The target is LUD domain-containing protein.

Target sequence: MNDQETELYKRFKAKLEAVSGECYRVDTAIEAGELVCKVMIEKGINNVALLTSPIASKGNFVNQIQEKGIEVYTDHFREVTPEAHAGITQVSYAIAELGSLVQADQDASVDQRLCSTLVPIHIALVSTSKLIATLKDTMATLHNLPQIPGFVGFITGPSRTSDIERVLTIGVHGPKQLIVIFVDEKIEEVA

Starting minibinder sequence: MIVEVIKMNEVPRRIDWNPSEDGKEVTIKVVLRIGPDGEPLEYEEYIVSAEDGFDKLDEVVRKYL

Predicted starting complex, target first:
Amino acid sequence: MNDQETELYKRFKAKLEAVSGECYRVDTAIEAGELVCKVMIEKGINNVALLTSPIASKGNFVNQIQEKGIEVYTDHFREVTPEAHAGITQVSYAIAELGSLVQADQDASVDQRLCSTLVPIHIALVSTSKLIATLKDTMATLHNLPQIPGFVGFITGPSRTSDIERVLTIGVHGPKQLIVIFVDEKIEEVA
Amino acid sequence: MIVEVIKMNEVPRRIDWNPSEDGKEVTIKVVLRIGPDGEPLEYEEYIVSAEDGFDKLDEVVRKYL
Repeated sequence: MNDQETELYKRFKAKLEAVSGECYRVDTAIEAGELVCKVMIEKGINNVALLTSPIASKGNFVNQIQEKGIEVYTDHFREVTPEAHAGITQVSYAIAELGSLVQADQDASVDQRLCSTLVPIHIALVSTSKLIATLKDTMATLHNLPQIPGFVGFITGPSRTSDIERVLTIGVHGPKQLIVIFVDEKIEEVA
Repeated sequence: MIVEVIKMNEVPRRIDWNPSEDGKEVTIKVVLRIGPDGEPLEYEEYIVSAEDGFDKLDEVVRKYL
């Protein structure tokens, strides 16, 4: 069990790093919050859009971030994300063979899209227990849920920077940095 | 002209999967640009039968990864 999780993590990490993503694994939600703060300080992040999630709540992310003097926003994301330095979300699954993240949501929210796509840096939280070996197994897992998702988004890596920096753009290509943090601690969702 | 401005490394960042309301079809979008609500603004689109959905998704994912 743990040996297989470590092997899947190594596979995911190698795939994500091949497309310039960053990948970490921590034991607890509190440690995840500590790592998020460290990463944000290293990258000069002064404000962050934080989408509420089980890992972020258990890890006391709001308080940890505020203690570092970083402004954290937990709502009004339409107004916040155009100016936010980063967005923190929790995703549903990760696929080891692809180095990809999966957001499966019956009621896919605008807030999830804003915090994961309209920010320059996306910090994605993933329960290690939701790391699945293959796309096939992932789709089988989604099919066996009590409610089959009406929307599934696959995040395949950070946006790669264009060779041409001086041109005007219409819309955005997505976050230029993707940081994935696997959290081993099992966190009970509301039952 | 816009093509010249935007045409760079063509690695997709997001692929969306949307079953139709009647469940007979699925739409797969390879998202190239994102609009103000995080919605796909520019994308390649594949609409296939639900029966073919996984095979098409697998093909698309492997092509762009």

Nothing here comes from experiment: every structure and every outcome is a prediction.

Q: Binder Leu41, in strand 3, grazes target Gly171, while binder Phe54, in the helix, rests on target Leu135, Lys136 and Met139. What happens with Leu41 to Phe and Phe54 to Trp?

A: Predicted affinity falls, so the starting design remains the template, our best so far. Phe41 meets target Thr169 through Gly171, and Trp54 meets target Met139, Leu142 and His143. The binder shifts and loses other hydrophobic contacts, perhaps displaced by the added bulk.

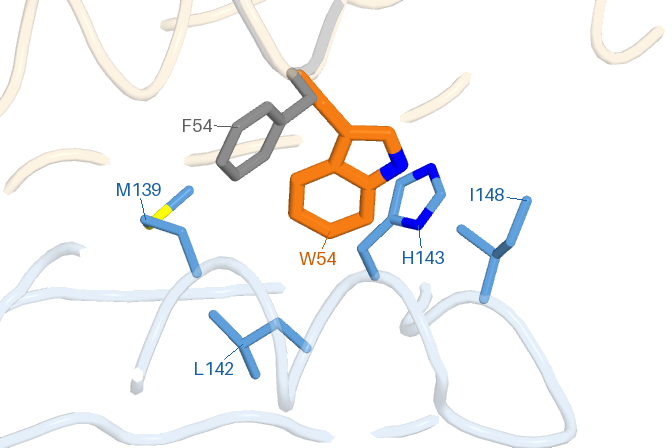
Phe54 to Trp, old binder overlaid on the new pose, with the old side chain gray, the new orange, and target Met139, Leu142 and His143 blue. Dashes in these pictures mark polar contacts in a single prediction; only those that persist from model to model count as bonds in the text.

Q: Binder Asp16, in strand 1, touches target Phe151, and binder Arg33, in strand 2, hydrogen-bonds to target Ile170's backbone. What about Asp16 to Thr with Arg33 to Tyr?

A: Predicted affinity is about the same, and the template stays. The binder docks differently and neither new residue keeps a steady contact, so we learn little about either position.

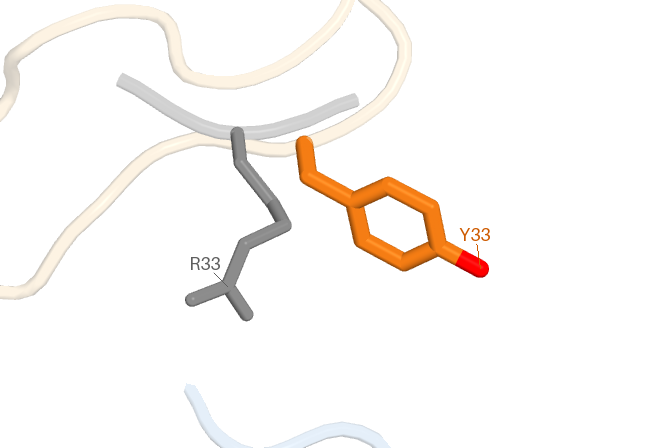
Arg33 to Tyr, with the old binder overlaid on the new pose.

Q: Binder loop residue Arg13 pairs backbones with target Thr156 and touches target Pro158 and Arg160; Val60, in the binder's helix, has no steady partner. What do Arg13 to Asn and Val60 to Ile do?

A: Predicted affinity rises, and both edits enter the template. Asn13 keeps the pairing and hydrogen-bonds to the backbones of target Gly157 and Pro158, while Ile60 stays off the interface. A short amide may suit this loop, though neither edit is tested alone.

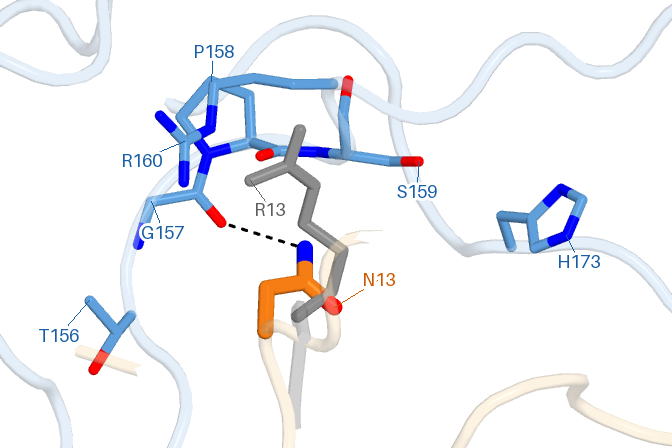
Arg13 to Asn beside target Thr156, Gly157 and Pro158.

Q: Binder Leu41 now touches target Ile170, and the binder's helix sets Leu57 against target Leu135, Met139 and Phe154. How does a candidate with Leu41 to Ile and Leu57 to His fare?

A: Predicted affinity hardly moves, and neither edit is kept. Ile41 only brushes the target, while His57 retains target Leu135 and Phe154. Gains and losses nearby may cancel.

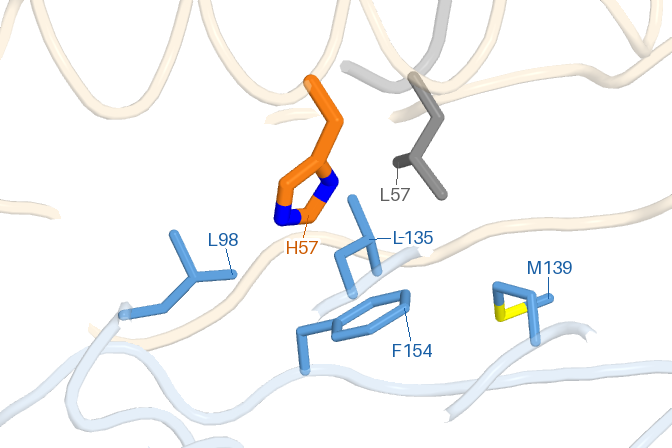
Leu57 to His among target Leu98, Leu135, Met139 and Phe154.

Q: Binder Ile34, in strand 2, leans on target Thr117 and pairs backbones with target Val172. What follows from Ile34 to Glu alone?

A: Predicted affinity falls sharply, and Ile34 stays. Glu34 keeps both contacts, so the likely cost is chemical: a carboxylate gives up water in a partly nonpolar site with no salt bridge in return.

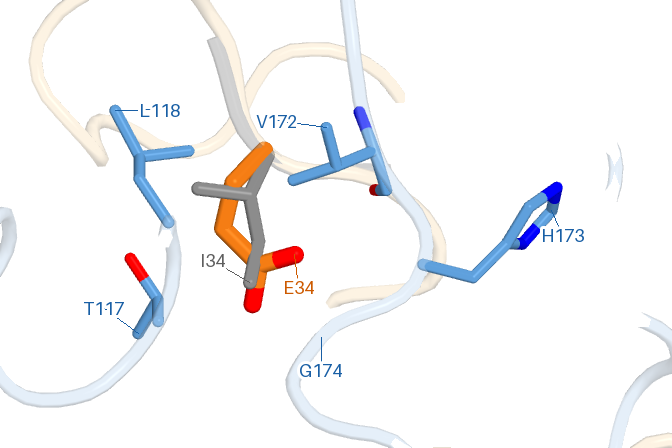
Ile34 to Glu near target Thr117, Leu118 and Val172.

Q: Binder Asn13 hydrogen-bonds to the target backbone from Thr156 to Pro158; Gly53, in the binder's helix, makes no lasting contact. What about Asn13 to Arg with Gly53 to Ala?

A: Predicted affinity is lower, leaving the template as it is. The binder sits differently, with neither new residue engaged. This fits a preference for Asn13, but Ala53 could also be responsible.

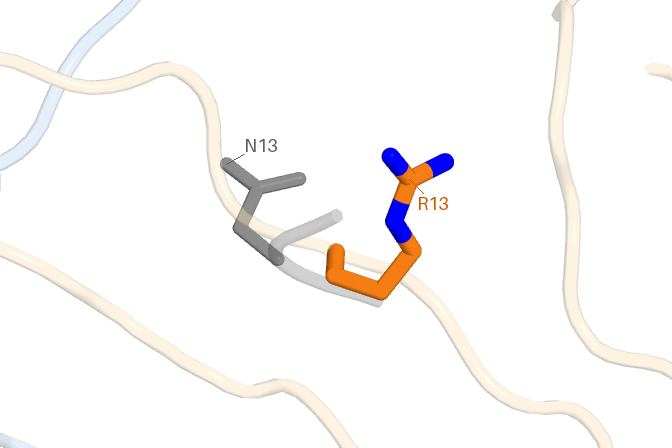
Asn13 to Arg, with the old binder superimposed on the new pose.

Q: In binder strand 1, Asp16 touches target Phe151, while Trp17 lies against target Met139 and Val152, pairing backbones with the latter. What comes of Asp16 to Glu and Trp17 to Phe?

A: Predicted affinity falls, and both edits are dropped. Glu16 still touches target Phe151, but Phe17 keeps only the backbone pairing, and the binder shifts. The smaller ring probably fills this hydrophobic site less well, though Glu16 may contribute.

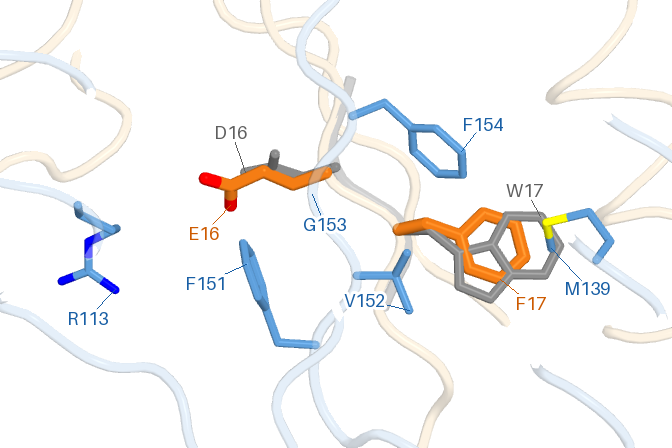
Trp17 to Phe and Asp16 to Glu near target Met139, Phe151 and Val152.

Q: Binder loop residue Gly35 skims target Leu118, and Val61, in the binder's helix, contacts target Leu98 and Leu135. What do we get from Gly35 to Phe and Val61 to Tyr?

A: Lower predicted affinity, so the template holds. Phe35 adds little, while Tyr61 keeps the old partners, reaches target Thr156 and hydrogen-bonds to target Ser100. Losses elsewhere, including binder Asp37's salt bridge to target Arg78, may outweigh these gains.

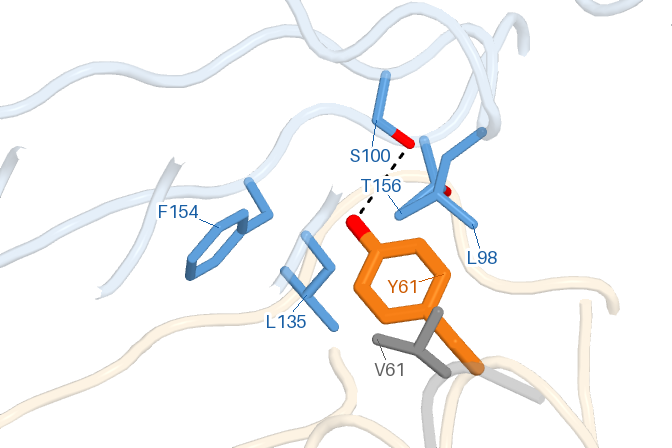
Val61 to Tyr beside target Leu98, Ser100, Leu135 and Thr156.

Q: Binder Ile15, in strand 1, meets target Phe154 through both packing and backbone pairing, and binder Leu57 touches that same residue. How do Ile15 to Thr and Leu57 to Tyr fare?

A: Predicted affinity is far lower, and the candidate is set aside. Its position on the target is too uncertain to assign contacts. Added polarity or bulk around target Phe154 is a plausible cause.

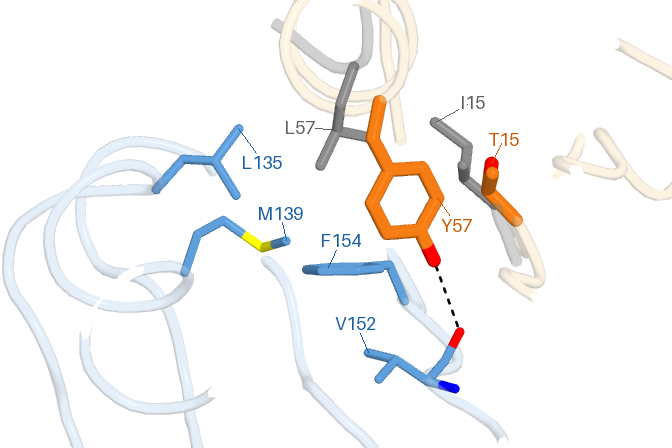
Leu57 to Tyr and Ile15 to Thr with target Leu135, Met139 and Phe154.

Q: Binder loop residue Val11 hydrogen-bonds through its backbone to target Thr161, and binder Leu57 still contacts target Leu135, Met139 and Phe154. What about Val11 to Ile with Leu57 to Trp?

A: Predicted affinity falls steeply, and the template is unchanged. Ile11 loses the hydrogen bond, and Trp57 trades target Leu135 for Val152. Since His is tolerated at binder position 57, size may matter more than polarity there, although each of these candidates carries a second edit.

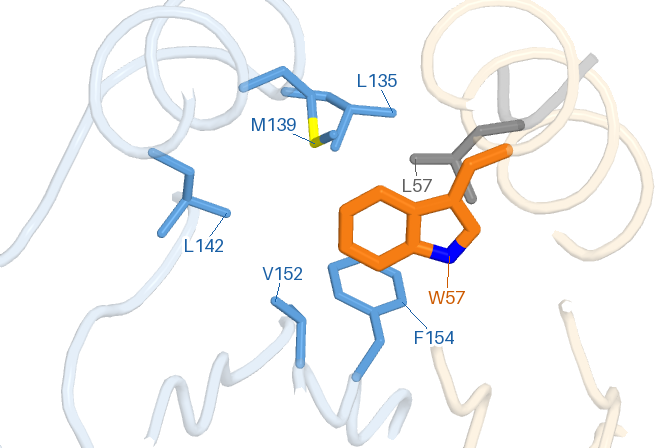
Leu57 to Trp among target Leu135, Met139, Val152 and Phe154.

Q: Ile2, in a loop at the binder's N-terminus, has no regular contact with the target. What does Ile2 to Lys do?

A: Predicted affinity is higher, and Lys2 joins the template. It has no steady partner either, although binder Ile34 now also presses against target Val172. The contacts offer no clear explanation.

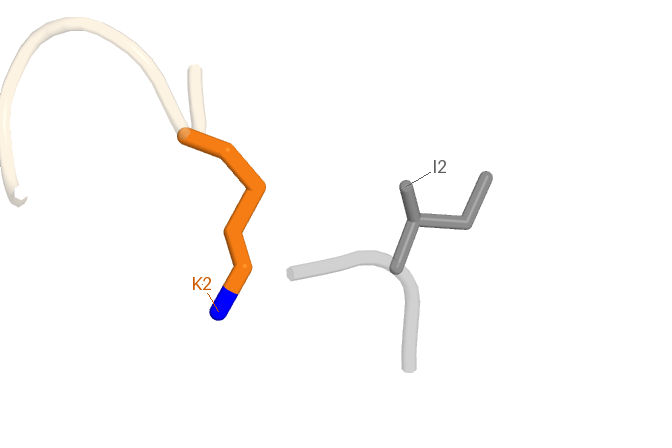
Ile2 to Lys, with the old binder overlaid on the new pose.

Q: Binder Ile34 now sits against target Thr117 and Val172, while Arg62, in the binder's helix, has no steady partner in this template. What happens with Ile34 to Glu and Arg62 to Lys?

A: Predicted affinity is much lower, and neither edit survives. The binder cannot be placed reliably. Glu34 is the likelier cause, given its earlier effect alone.

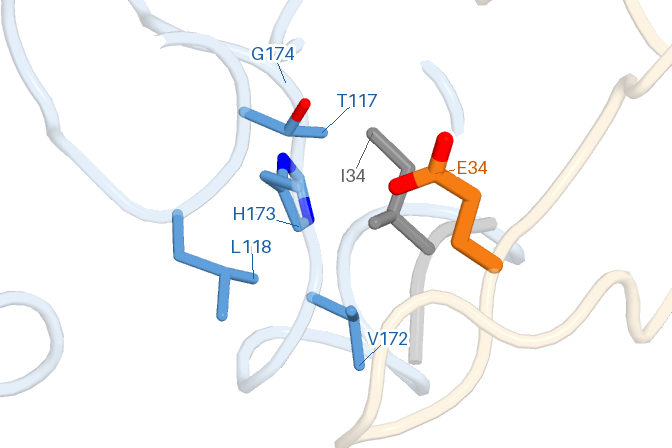
Ile34 to Glu with target Thr117, Val172 and His173.

Q: Binder Pro19, in strand 1, touches target Gly150, and Asp58, in the binder's helix, just reaches target Leu135. What follows from Pro19 to Leu and Asp58 to Glu?

A: Predicted affinity rises sharply, making this candidate the template. Leu19 contacts target Ile148 and pairs backbones with target Gly150, while Glu58 lies along target Leu135, Lys136 and Met139. Leucine has the backbone NH that proline lacks, which may extend the strand pairing, and glutamate reaches farther than aspartate. Either edit, or both, could account for the gain.

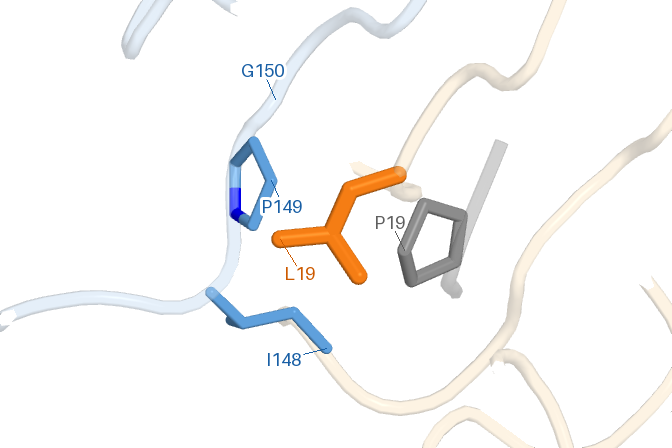
Pro19 to Leu beside target Ile148, Pro149 and Gly150.

Q: Leu65, at the binder's C-terminal tip, rests on target Thr156. What about Leu65 to Met?

A: Predicted affinity is essentially unchanged, so Leu65 remains. Met65 also reaches target Phe154, but the two nonpolar side chains appear to serve equally well.

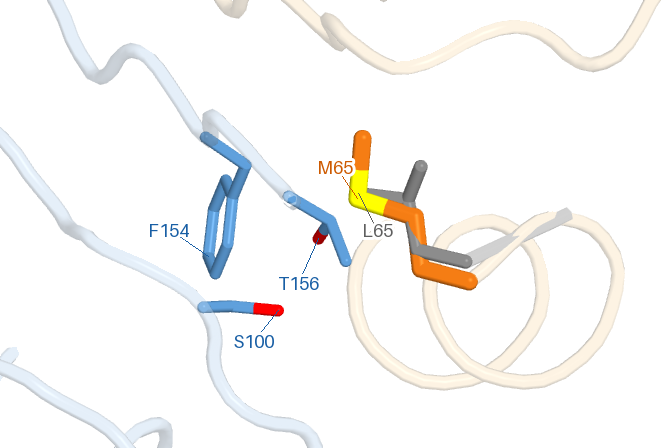
Leu65 to Met near target Ser100, Phe154 and Thr156.

Q: Binder Leu19 contacts target Ile148 and Gly150. Binder Arg33 now forms a salt bridge with target Asp163 and hydrogen bonds with target Thr169 and His173. How do Leu19 to Tyr and Arg33 to Leu fare?

A: Predicted affinity falls a long way, and the template stands. Tyr19 preserves leucine's contacts, whereas Leu33 merely lies against target Gly171 through His173. Losing the polar network probably matters, though Tyr19 may share the blame. The earlier Arg33 to Tyr candidate had no such network to lose.

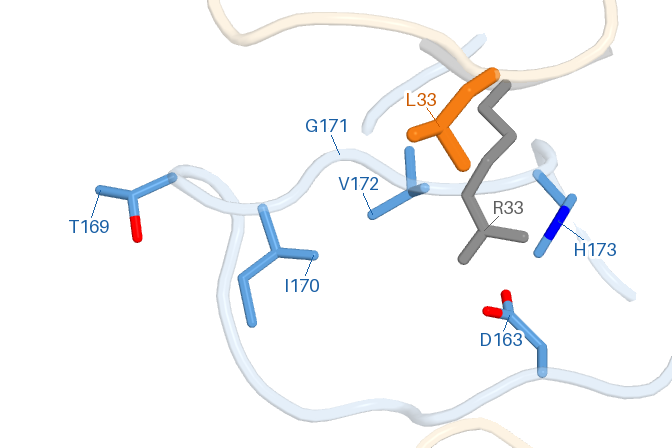
Arg33 to Leu near target Asp163, Thr169 and His173.

Q: Binder Ile34 contacts target Thr117 and Val172, and binder loop residue Asp37 holds target Arg113 by a salt bridge and a backbone hydrogen bond. What do Ile34 to His and Asp37 to Glu do?

A: Predicted affinity stays about level, and the template is retained. His34 keeps isoleucine's contacts and adds target His173, while Glu37 moves the salt bridge to target Arg78. This suggests that binder position 34 accepts some polarity, and that glutamate's difficulty is its charge.

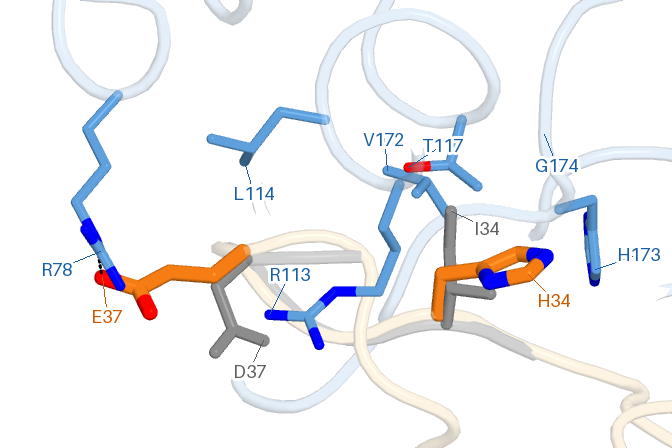
Ile34 to His and Asp37 to Glu with target Arg78, Arg113, Thr117 and Val172.

The best design overall carries Ile2 to Lys, Arg13 to Asn, Pro19 to Leu, Asp58 to Glu and Val60 to Ile. Its predicted affinity is far higher than the starting design's, and its interface is modelled with confidence.

Final sequence: MKVEVIKMNEVPNRIDWNLSEDGKEVTIKVVLRIGPDGEPLEYEEYIVSAEDGFDKLEEIVRKYL

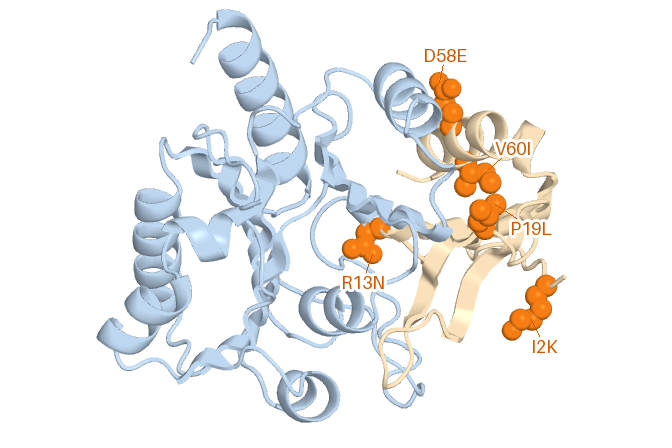
The final complex, with the target pale blue, the binder pale orange and the changed side chains as orange spheres.

The predictions favor a binder whose positions 13, 15, 17 and 19 pair backbones with target Thr156, Phe154, Val152 and Gly150. The preferred side chains are a short amide at 13, a nonpolar group at 15, tryptophan at 17 and leucine in place of proline at 19. In the binder's helix, they favor Phe54, moderately sized Leu57 and Val61, and the reach of Glu58, together covering the patch around target Leu135, Met139 and Phe154. They also favor binder Arg33 facing target Asp163, an uncharged binder residue 34 against target Val172, and an acidic binder residue 37 near target Arg113 or Arg78.

Most of these preferences are inferred from paired edits, as is the caution against enlarging binder positions 54, 57 and 61 with big aromatics. The clearest thing to avoid is glutamate at binder position 34, which sharply lowers predicted affinity on its own.